# Mutational analysis of a minibinder against a probable Fe(2+)-trafficking protein

Target sequence: MNKKNDINRKIFCNFFKKYEEGLTYIPYPGLLGHKIYNEISKLAWNKWILQQTIIINEKKMNMLNKNDQKKIENYMIKFLFKNKQQL

Starting binder sequence (76 residues): MSLREKAKLYVREHLEHVLKEAGYSKKERKRIIEKLARLFEKKIEKAPDKNIETIKKAAVYLFQPPEGFIKFLKNQ

Predicted complex (target, then binder):
């Protein structure tokens, strides 16, 4: 019913500013998750995941802590949508 | 469905998607999900309602680099 569309999704990636393969699932909860699903490619998301791991380890973040979650979410938004840093 | 039941389902389905994207077989995914989902389901059951979203997001963050974490679990 909808399985082929998930695999073959091309989207205009806000990170790379070109059409790229999108994710096959919504990668984060809430409205931000839907925005990422619609606007961020699989490749850009994987780049963020690597950066997220570095930040968590370097800053010794506790992902069960709500304030640390807010901090990492702010880093995510900056990384994915703040264009001038990617160049 | 209740708040807790929705959260448990979300964590389990999210983990399924992450493992599928990483190329794990159906058999491997079933085994890994059973181990990991149980941990977060217990946290969800014990937590006050106001903390459920935080626990959901913790699962999302912890499952995000699945290759290293999942390889670690396989070596246990």
């Amino acid at each position: 019913m909808n399985k082929k569309n998930d695999i073959n999704r091309k989207i205009f990636c806000n990170f790379f500013k070109k059409y790229e393969e999108g994710l096959t699932y919504i990668p984060y909860p809430g409205l931000l998750g839907h925005k990422i699903y619609n606007e961020i490619s699989k490749l850009a998301w994987n780049k963020w995941i690597l950066q997220q791991t570095i930040i968590i380890n370097e800053k010794k973040m506790n992902m069960l802590n709500k304030n640390d979650q807010k901090k990492i979410e702010n880093y995510m938004i900056k990384f994915l949508f703040k264009n001038k840093q990617q160049l | 469905m209740s708040l807790r039941e929705k959260a448990k389902l979300y964590v389990r389905e999210h983990l399924e998607h992450v493992l599928k994207e990483a190329g794990y077989s159906k058999k491997e995914r079933k085994r890994i999900i059973e181990k990991l989902a149980r941990l977060f389901e217990k946290k969800i059951e014990k937590a006050p309602d106001k903390n459920i979203e935080t626990i959901k997001k913790a699962a999302v963050y912890l499952f995000q680099p699945p290759e290293g974490f999942i390889k670690f679990l396989k070596n246990q």

The target was the probable Fe(2+)-trafficking protein of *Buchnera aphidicola* subsp. *Baizongia pistaciae*. The site comprised its Thr24–Pro29 loop, a helical face running from Lys42 to Asn57, and a stretch from Met63 to Glu73. Helix 1 of the starting binder lay along that loop, while helix 3 placed Tyr61 among target Tyr28, Met63, Gln69 and Ile72.

All structures and effects reported here came from computational predictions of the interface, and none was measured. Each variant was made from the best design so far, termed the reference, and compared with it. Residues belong to the binder unless identified as the target's.

## Val18→Trp, Glu21→Phe and Tyr61→Asn

Combining Val18→Trp, Glu21→Phe and Tyr61→Asn greatly reduced predicted binding. In the reference, Val18 and Glu21 both rested against target Tyr25, Glu21 also made a hydrogen bond to target Thr24 and a salt bridge to target Lys42, and Tyr61 occupied the patch beside target Tyr28. The variant could not be placed reliably on the target, and the loss could not be assigned to any one mutation.

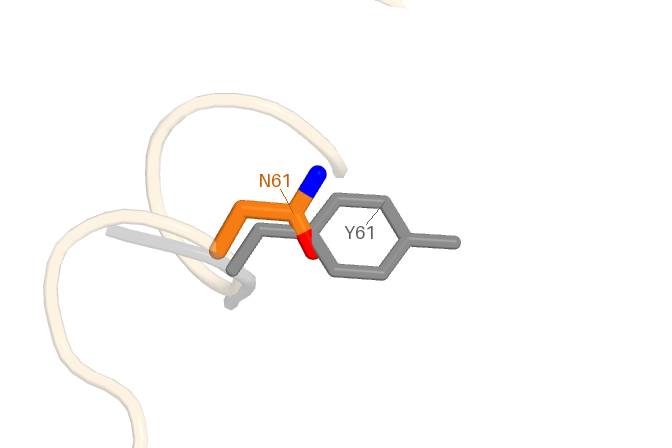
Tyr61→Asn with the old binder laid onto the new pose, the old side chain gray and the new one orange; target residues, blue in close-ups, are too distant to be drawn. These views use one predicted model apiece and draw its polar contacts as dashes; only those that persist from model to model count as bonds in the text.

## Arg38→Lys

Arg38→Lys probably ranked worse and was not kept. Neither side chain at this helix 2 position made steady contact with the target. Elsewhere, Glu21 lost its salt bridge and packing with target Lys42, while Glu21 and Gln64 gained hydrogen bonds to target Tyr25. Any effect was presumably indirect.

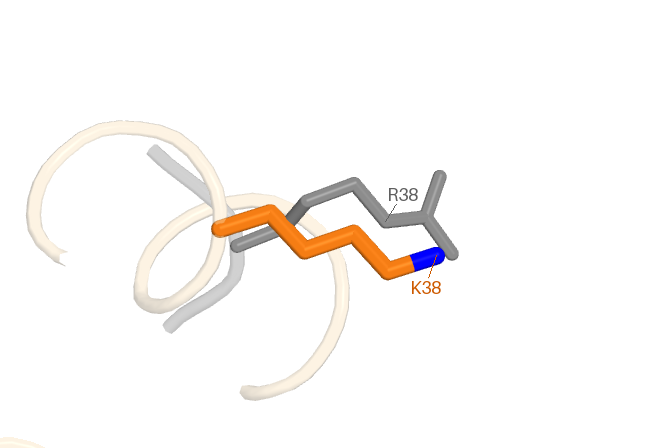
Arg38→Lys, with no target residue near enough to be drawn.

## Ala58→Val

The Ala58→Val variant was a far poorer predicted binder. Ala58, in helix 3, had sat against target Leu64, and with valine no dependable complex was obtained. The branched side chain may have been too bulky for this close approach, and valine also favors helices less than alanine does.

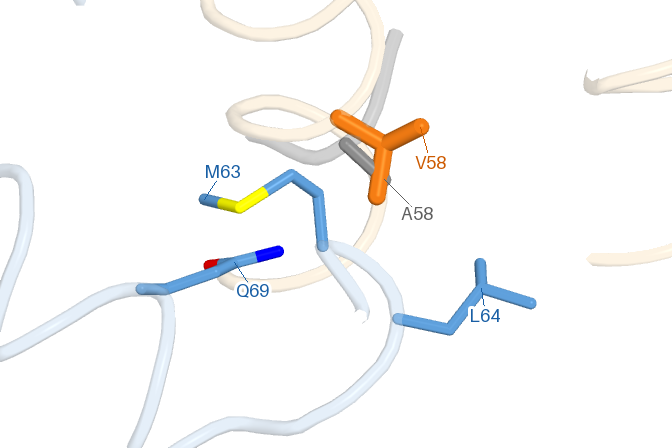
Ala58→Val beside target Met63, Leu64 and Gln69.

## Tyr61→Gly

Tyr61→Gly was predicted to be very harmful. The tyrosine had hydrogen-bonded to target Tyr28 and the backbone of target Gln69, and nestled against both residues and target Met63 and Ile72. With glycine, the binder's position became uncertain. Removing the side chain probably left this largely nonpolar patch uncovered and may have loosened helix 3.

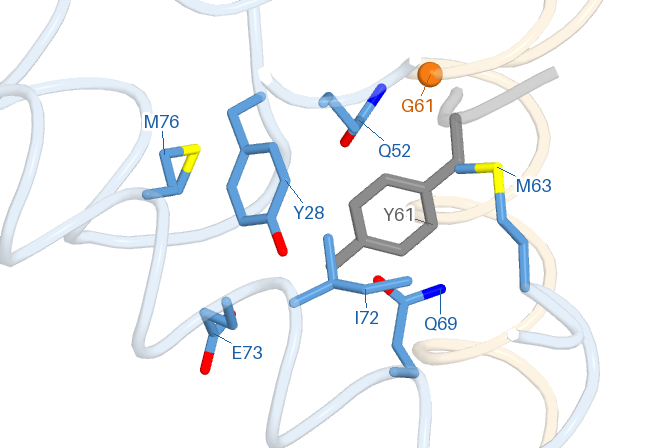
Tyr61→Gly with target residues including Tyr28, Met63, Gln69 and Ile72.

## His17→Trp, Thr54→Ile and Lys57→Val

The variant carrying His17→Trp, Thr54→Ile and Lys57→Val ranked far worse. His17 had touched target Tyr25, Thr54 had met target Lys66 and Gln69, and Lys57 had lain against target Pro29 while pairing with target Glu73. All three replacements were more hydrophobic, but without a trustworthy arrangement of the chains, the contacts could not show which was responsible.

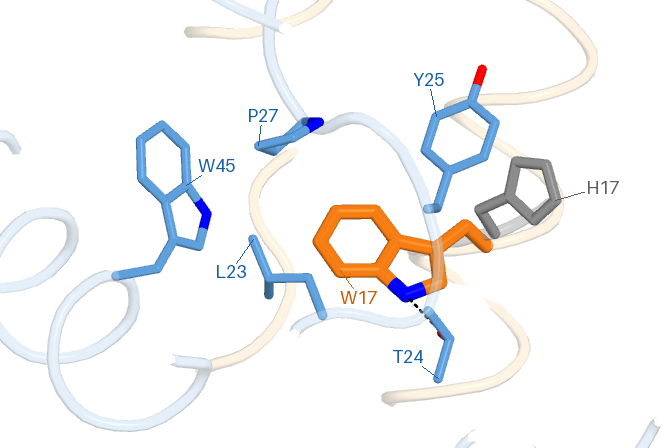
His17→Trp near target Leu23, Thr24, Tyr25, Pro27 and Trp45.

## Tyr61→Met

Tyr61→Met left predicted binding essentially unchanged, so the starting design remained the reference. Methionine lost the tyrosine's hydrogen bonds but still contacted target Tyr28, Met63, Gln69 and Ile72, and added packing and a backbone hydrogen bond with target Gln52. Set beside the glycine result, this suggested that nonpolar bulk mattered more here than the ring or its hydroxyl.

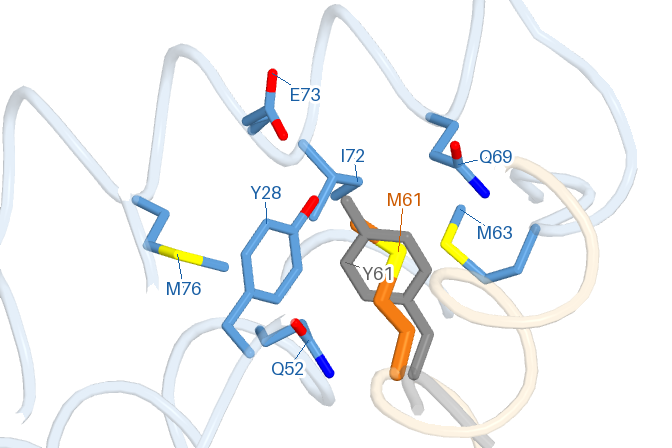
Tyr61→Met among target residues including Tyr28, Gln52, Met63 and Ile72.

## Tyr61→Glu, Gln64→His and Pro65→Thr

Predicted binding was sharply reduced by Tyr61→Glu, Gln64→His and Pro65→Thr together. Gln64 had engaged target Trp45 and Ile49, while Pro65, in the loop after helix 3, only grazed target Ile49 and Thr53. The variant had no well-defined binding mode. Putting a carboxylate into the nonpolar surroundings of position 61 was a plausible cause, although it was not tested alone.

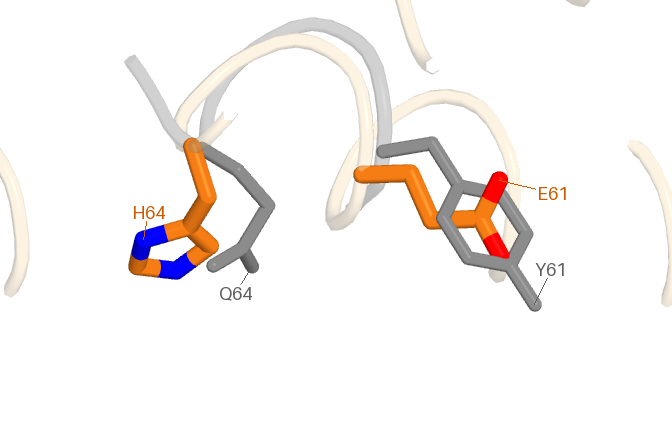
Tyr61→Glu and Gln64→His with the old binder laid onto the new pose and no target residue close enough to be drawn.

## Gln64→His

On its own, Gln64→His was predicted to be harmless, but it was not adopted. Histidine stayed against target Ile49 and gave up the glutamine's hydrogen bond and packing with target Trp45. The salt bridges to target Lys42 and Glu73 also disappeared, while Phe72 reached target Leu64. This tolerance pointed to the other mutations, or their combination, as the source of the preceding loss.

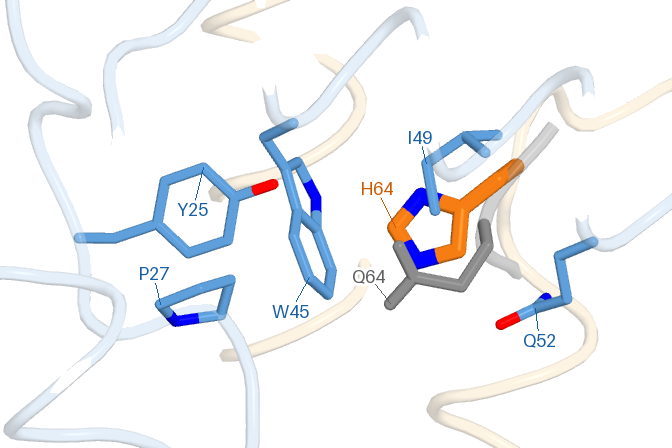
Gln64→His with target Tyr25, Pro27, Trp45, Ile49 and Gln52.

## Lys57→Asp

The charge reversal Lys57→Asp produced a much poorer predicted binder. Lysine had bridged from helix 3 to target Glu73 and leaned on target Pro29, whereas the aspartate variant could not be positioned with confidence. Repulsion from target Glu73 was a likely reason, perhaps compounded by the low helix propensity of aspartate.

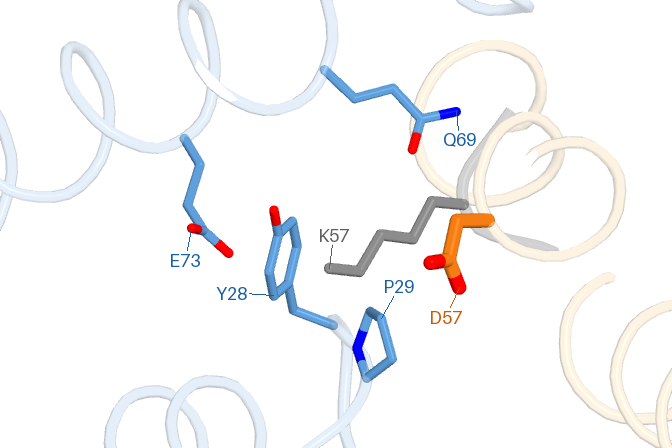
Lys57→Asp near target Tyr28, Pro29, Gln69 and Glu73.

## Glu21→Asp

Glu21→Asp slightly improved predicted binding, and the variant became the reference. The shorter acid in helix 1 kept the salt bridge to target Lys42 and the contact with target Tyr25, but lost the packing against that lysine and the hydrogen bond to target Thr24. The contacts did not explain the small gain.

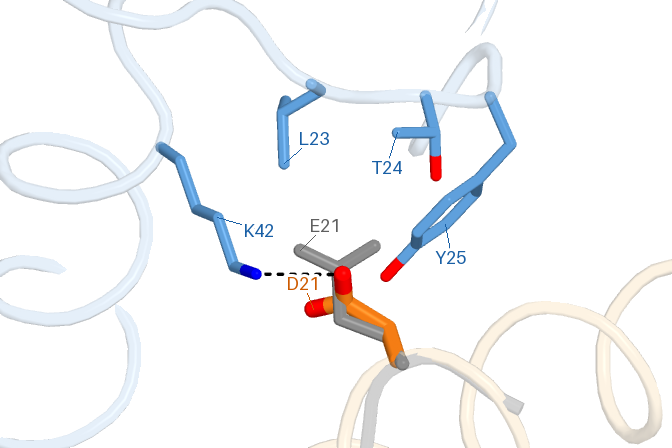
Glu21→Asp beside target Leu23, Thr24, Tyr25 and Lys42.

## Gln64→His in the Asp21 background

Introduced into the new reference, Gln64→His again ranked about the same and was not retained. Histidine exchanged hydrogen bonds with target Trp45 and Gln52 for one to the backbone of target Pro27, and lay against target Tyr25, Trp45 and Ile49. The gains and losses appeared to balance.

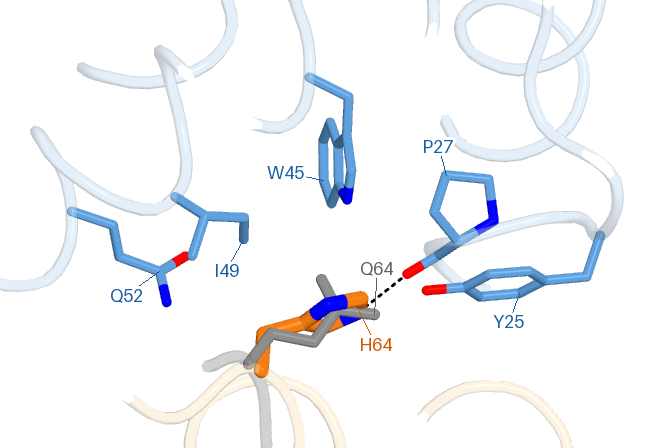
Gln64→His amid target Tyr25, Pro27, Trp45, Ile49 and Gln52.

## Lys57→Thr

Predicted binding was about unchanged by Lys57→Thr, and lysine stayed in the reference. Threonine contacted target Tyr28 and Gln69 instead of target Pro29, and made no salt bridge with target Glu73. That bridge therefore seemed dispensable, suggesting that aspartate had done harm beyond simply removing it.

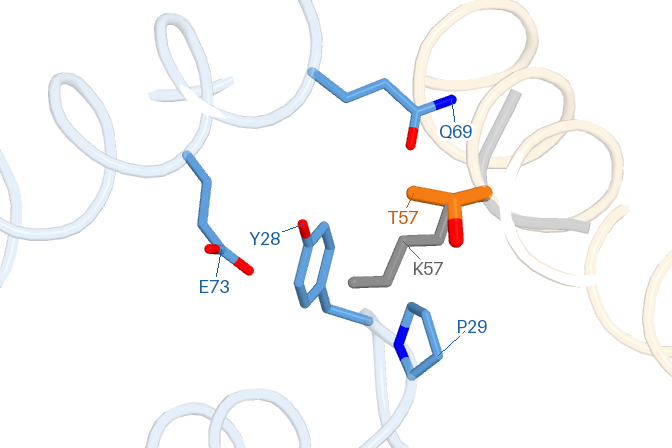
Lys57→Thr with target Tyr28, Pro29, Gln69 and Glu73.

## Pro65→Asp

Pro65→Asp was predicted to be helpful and was carried forward. Proline had rested on target Ile49, yet aspartate made no persistent target contact. Elsewhere, Asp21 gained a hydrogen bond to target Thr24, His14 met target Tyr25 and Thr54 met target Lys66, while Gln64 lost its hold on target Trp45. Replacing the rigid proline may have let the binder settle differently, but local contacts did not account for the improvement.

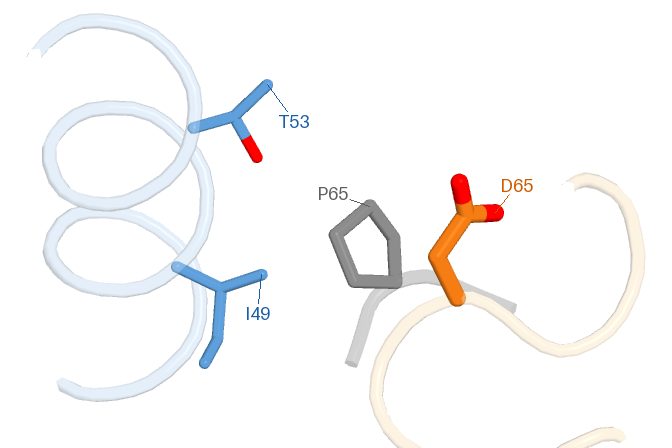
Pro65→Asp near target Ile49 and Thr53.

## Tyr61→Ile

The Tyr61→Ile variant ranked level with the reference and did not replace it. Isoleucine still touched target Tyr28 and Met63, but lost the hydrogen bond to the former and no longer reached target Gln52, Gln69 or Ile72. Lys43 and Ala58 gained contacts with target Leu64 and Met63, respectively. As with methionine, a nonpolar side chain appeared sufficient.

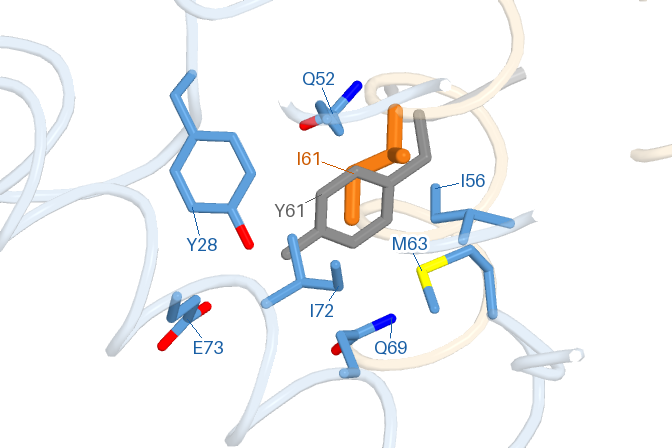
Tyr61→Ile with target residues including Tyr28, Gln52, Met63 and Gln69.

## Glu13→Lys, Tyr61→Ile and Gly68→Val

Together, Glu13→Lys, Tyr61→Ile and Gly68→Val gave a better predicted binder, and all three entered the reference. Position 13 had no steady target contact before or after, and Ile61 again met target Tyr28 and Met63. Val68 brought a helix 4 side chain against target Thr53 and Ile56, where glycine had made no lasting contact. Since Tyr61→Ile alone had been neutral, this added packing was a plausible explanation, but it was not separated from the charge change at position 13.

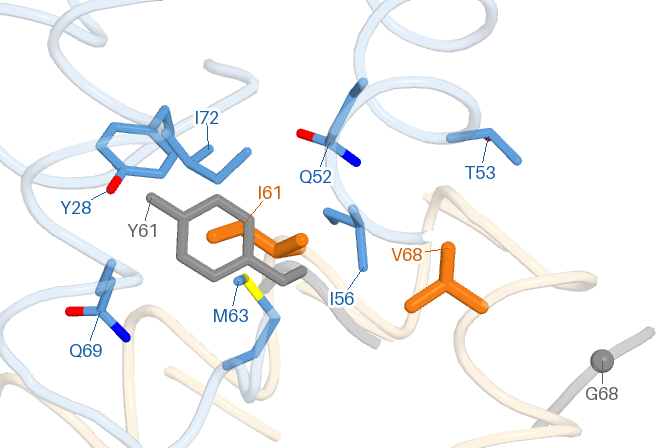
Tyr61→Ile and Gly68→Val with target residues including Tyr28, Thr53, Ile56 and Met63.

## His14→Gln, Ile61→Tyr and Asp65→Thr

The combination of His14→Gln, Ile61→Tyr and Asp65→Thr ranked worse and was discarded. Gln14 traded contacts with target Tyr25 and Pro27 for a hydrogen bond to the backbone of target Ile26, and Tyr61 recovered its broader contacts. In the reference, Asp65 now hydrogen-bonded to target Gln52 and Thr53, whereas threonine merely touched them. Val18 and Asp21 also lost contact with target Tyr25, and the salt bridge to target Lys42 broke. Losses in either region could have contributed.

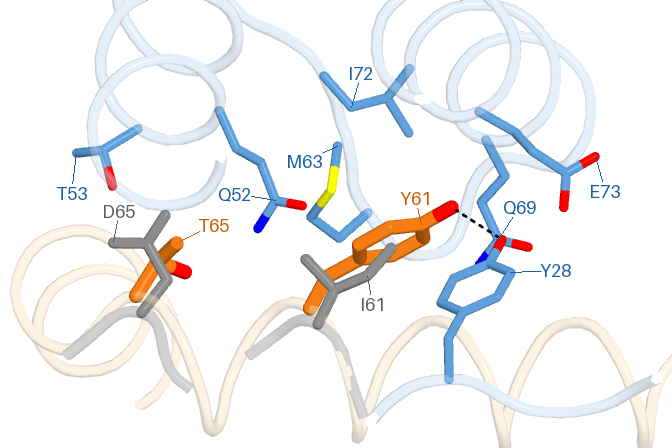
Ile61→Tyr and Asp65→Thr with target residues including Tyr28, Gln52, Thr53 and Met63.

## Asp65→Gln

Asp65→Gln reduced predicted binding, so aspartate was kept. Glutamine hydrogen-bonded to target Thr53 and to the target backbone at Ile49 and Thr53, but lacked the aspartate's bond to target Gln52. The Asp21 salt bridge to target Lys42 and the Gln64 hydrogen bond to target Trp45 were also lost. A short, charged side chain seemed to suit this loop better than a longer amide.

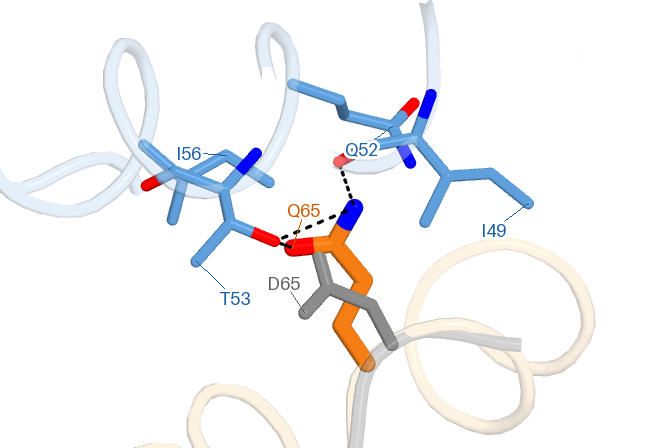
Asp65→Gln beside target Ile49, Gln52, Thr53 and Ile56.

## His14→Gln

Alone, His14→Gln ranked slightly better and was adopted. Glutamine again replaced packing against target Tyr25 and Pro27 with a hydrogen bond to the backbone of target Ile26, which may have outweighed the loss of the Asp21 salt bridge to target Lys42. The earlier setback with Ile61→Tyr and Asp65→Thr was thus unlikely to have come from Gln14 by itself.

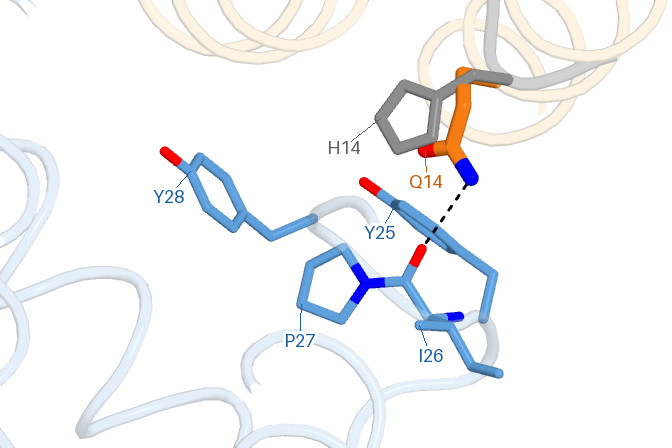
His14→Gln alongside target Tyr25, Ile26, Pro27 and Tyr28.

## Gln14→Met, His17→Leu and Gln64→His

With Gln14→Met, His17→Leu and Gln64→His, predicted binding was slightly improved, and the variant became the reference. Met14 gave up the backbone hydrogen bond and lay against target Tyr25 and Pro27, while Leu17 preserved the histidine's contact with target Tyr25. His64 kept a hydrogen bond to target Tyr25, lost those to target Trp45 and Pro27, and fitted against all three rings. The Asp21 salt bridge returned. A more nonpolar enclosure of target Tyr25 may have helped, although no single mutation could be credited.

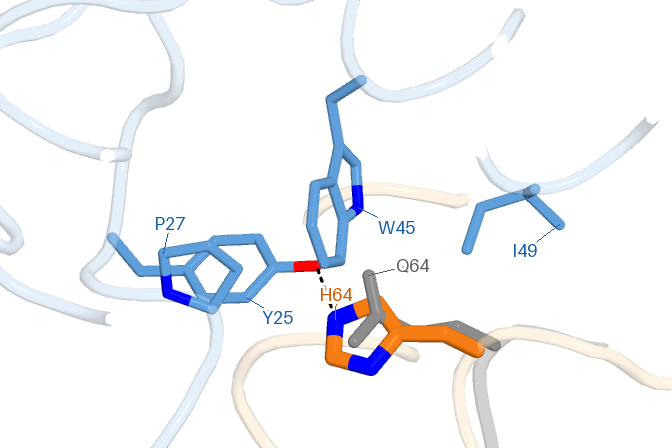
Gln64→His with target Tyr25, Pro27, Trp45 and Ile49.

## Final design and preferences of the target

This last variant was the best design and ranked far better than the start, with a confidently predicted interface. It carried Glu13→Lys, His14→Met, His17→Leu, Glu21→Asp, Tyr61→Ile, Gln64→His, Pro65→Asp and Gly68→Val.

Final binder sequence: MSLREKAKLYVRKMLELVLKDAGYSKKERKRIIEKLARLFEKKIEKAPDKNIETIKKAAVILFHDPEVFIKFLKNQ

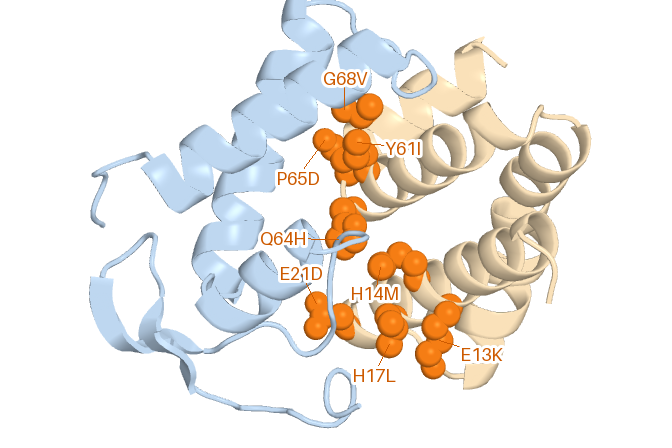
The final complex, with the target pale blue, the binder pale orange and side chains that differ from the start shown as orange spheres.

The predictions favored a substantial hydrophobic side chain at position 61, facing target Tyr28 and Met63, where tyrosine, methionine and isoleucine all served. The best design surrounded target Tyr25 with Met14, Leu17, Val18 and His64, although polar residues were also accommodated at positions 14 and 17. Toward the edges of the site, the predictions preferred short acids: Asp21 opposite target Lys42, and Asp65 beside target Gln52 and Thr53. Nonpolar Val68 against target Thr53 and Ile56 was favored as part of a combination.

The clearest changes to avoid were glycine at position 61, valine in place of the small Ala58, and aspartate at position 57, where lysine or neutral threonine was acceptable near target Glu73. Glutamine at position 65 carried a smaller predicted penalty. Asparagine and glutamate at position 61 were also suspect, though they appeared only alongside other mutations.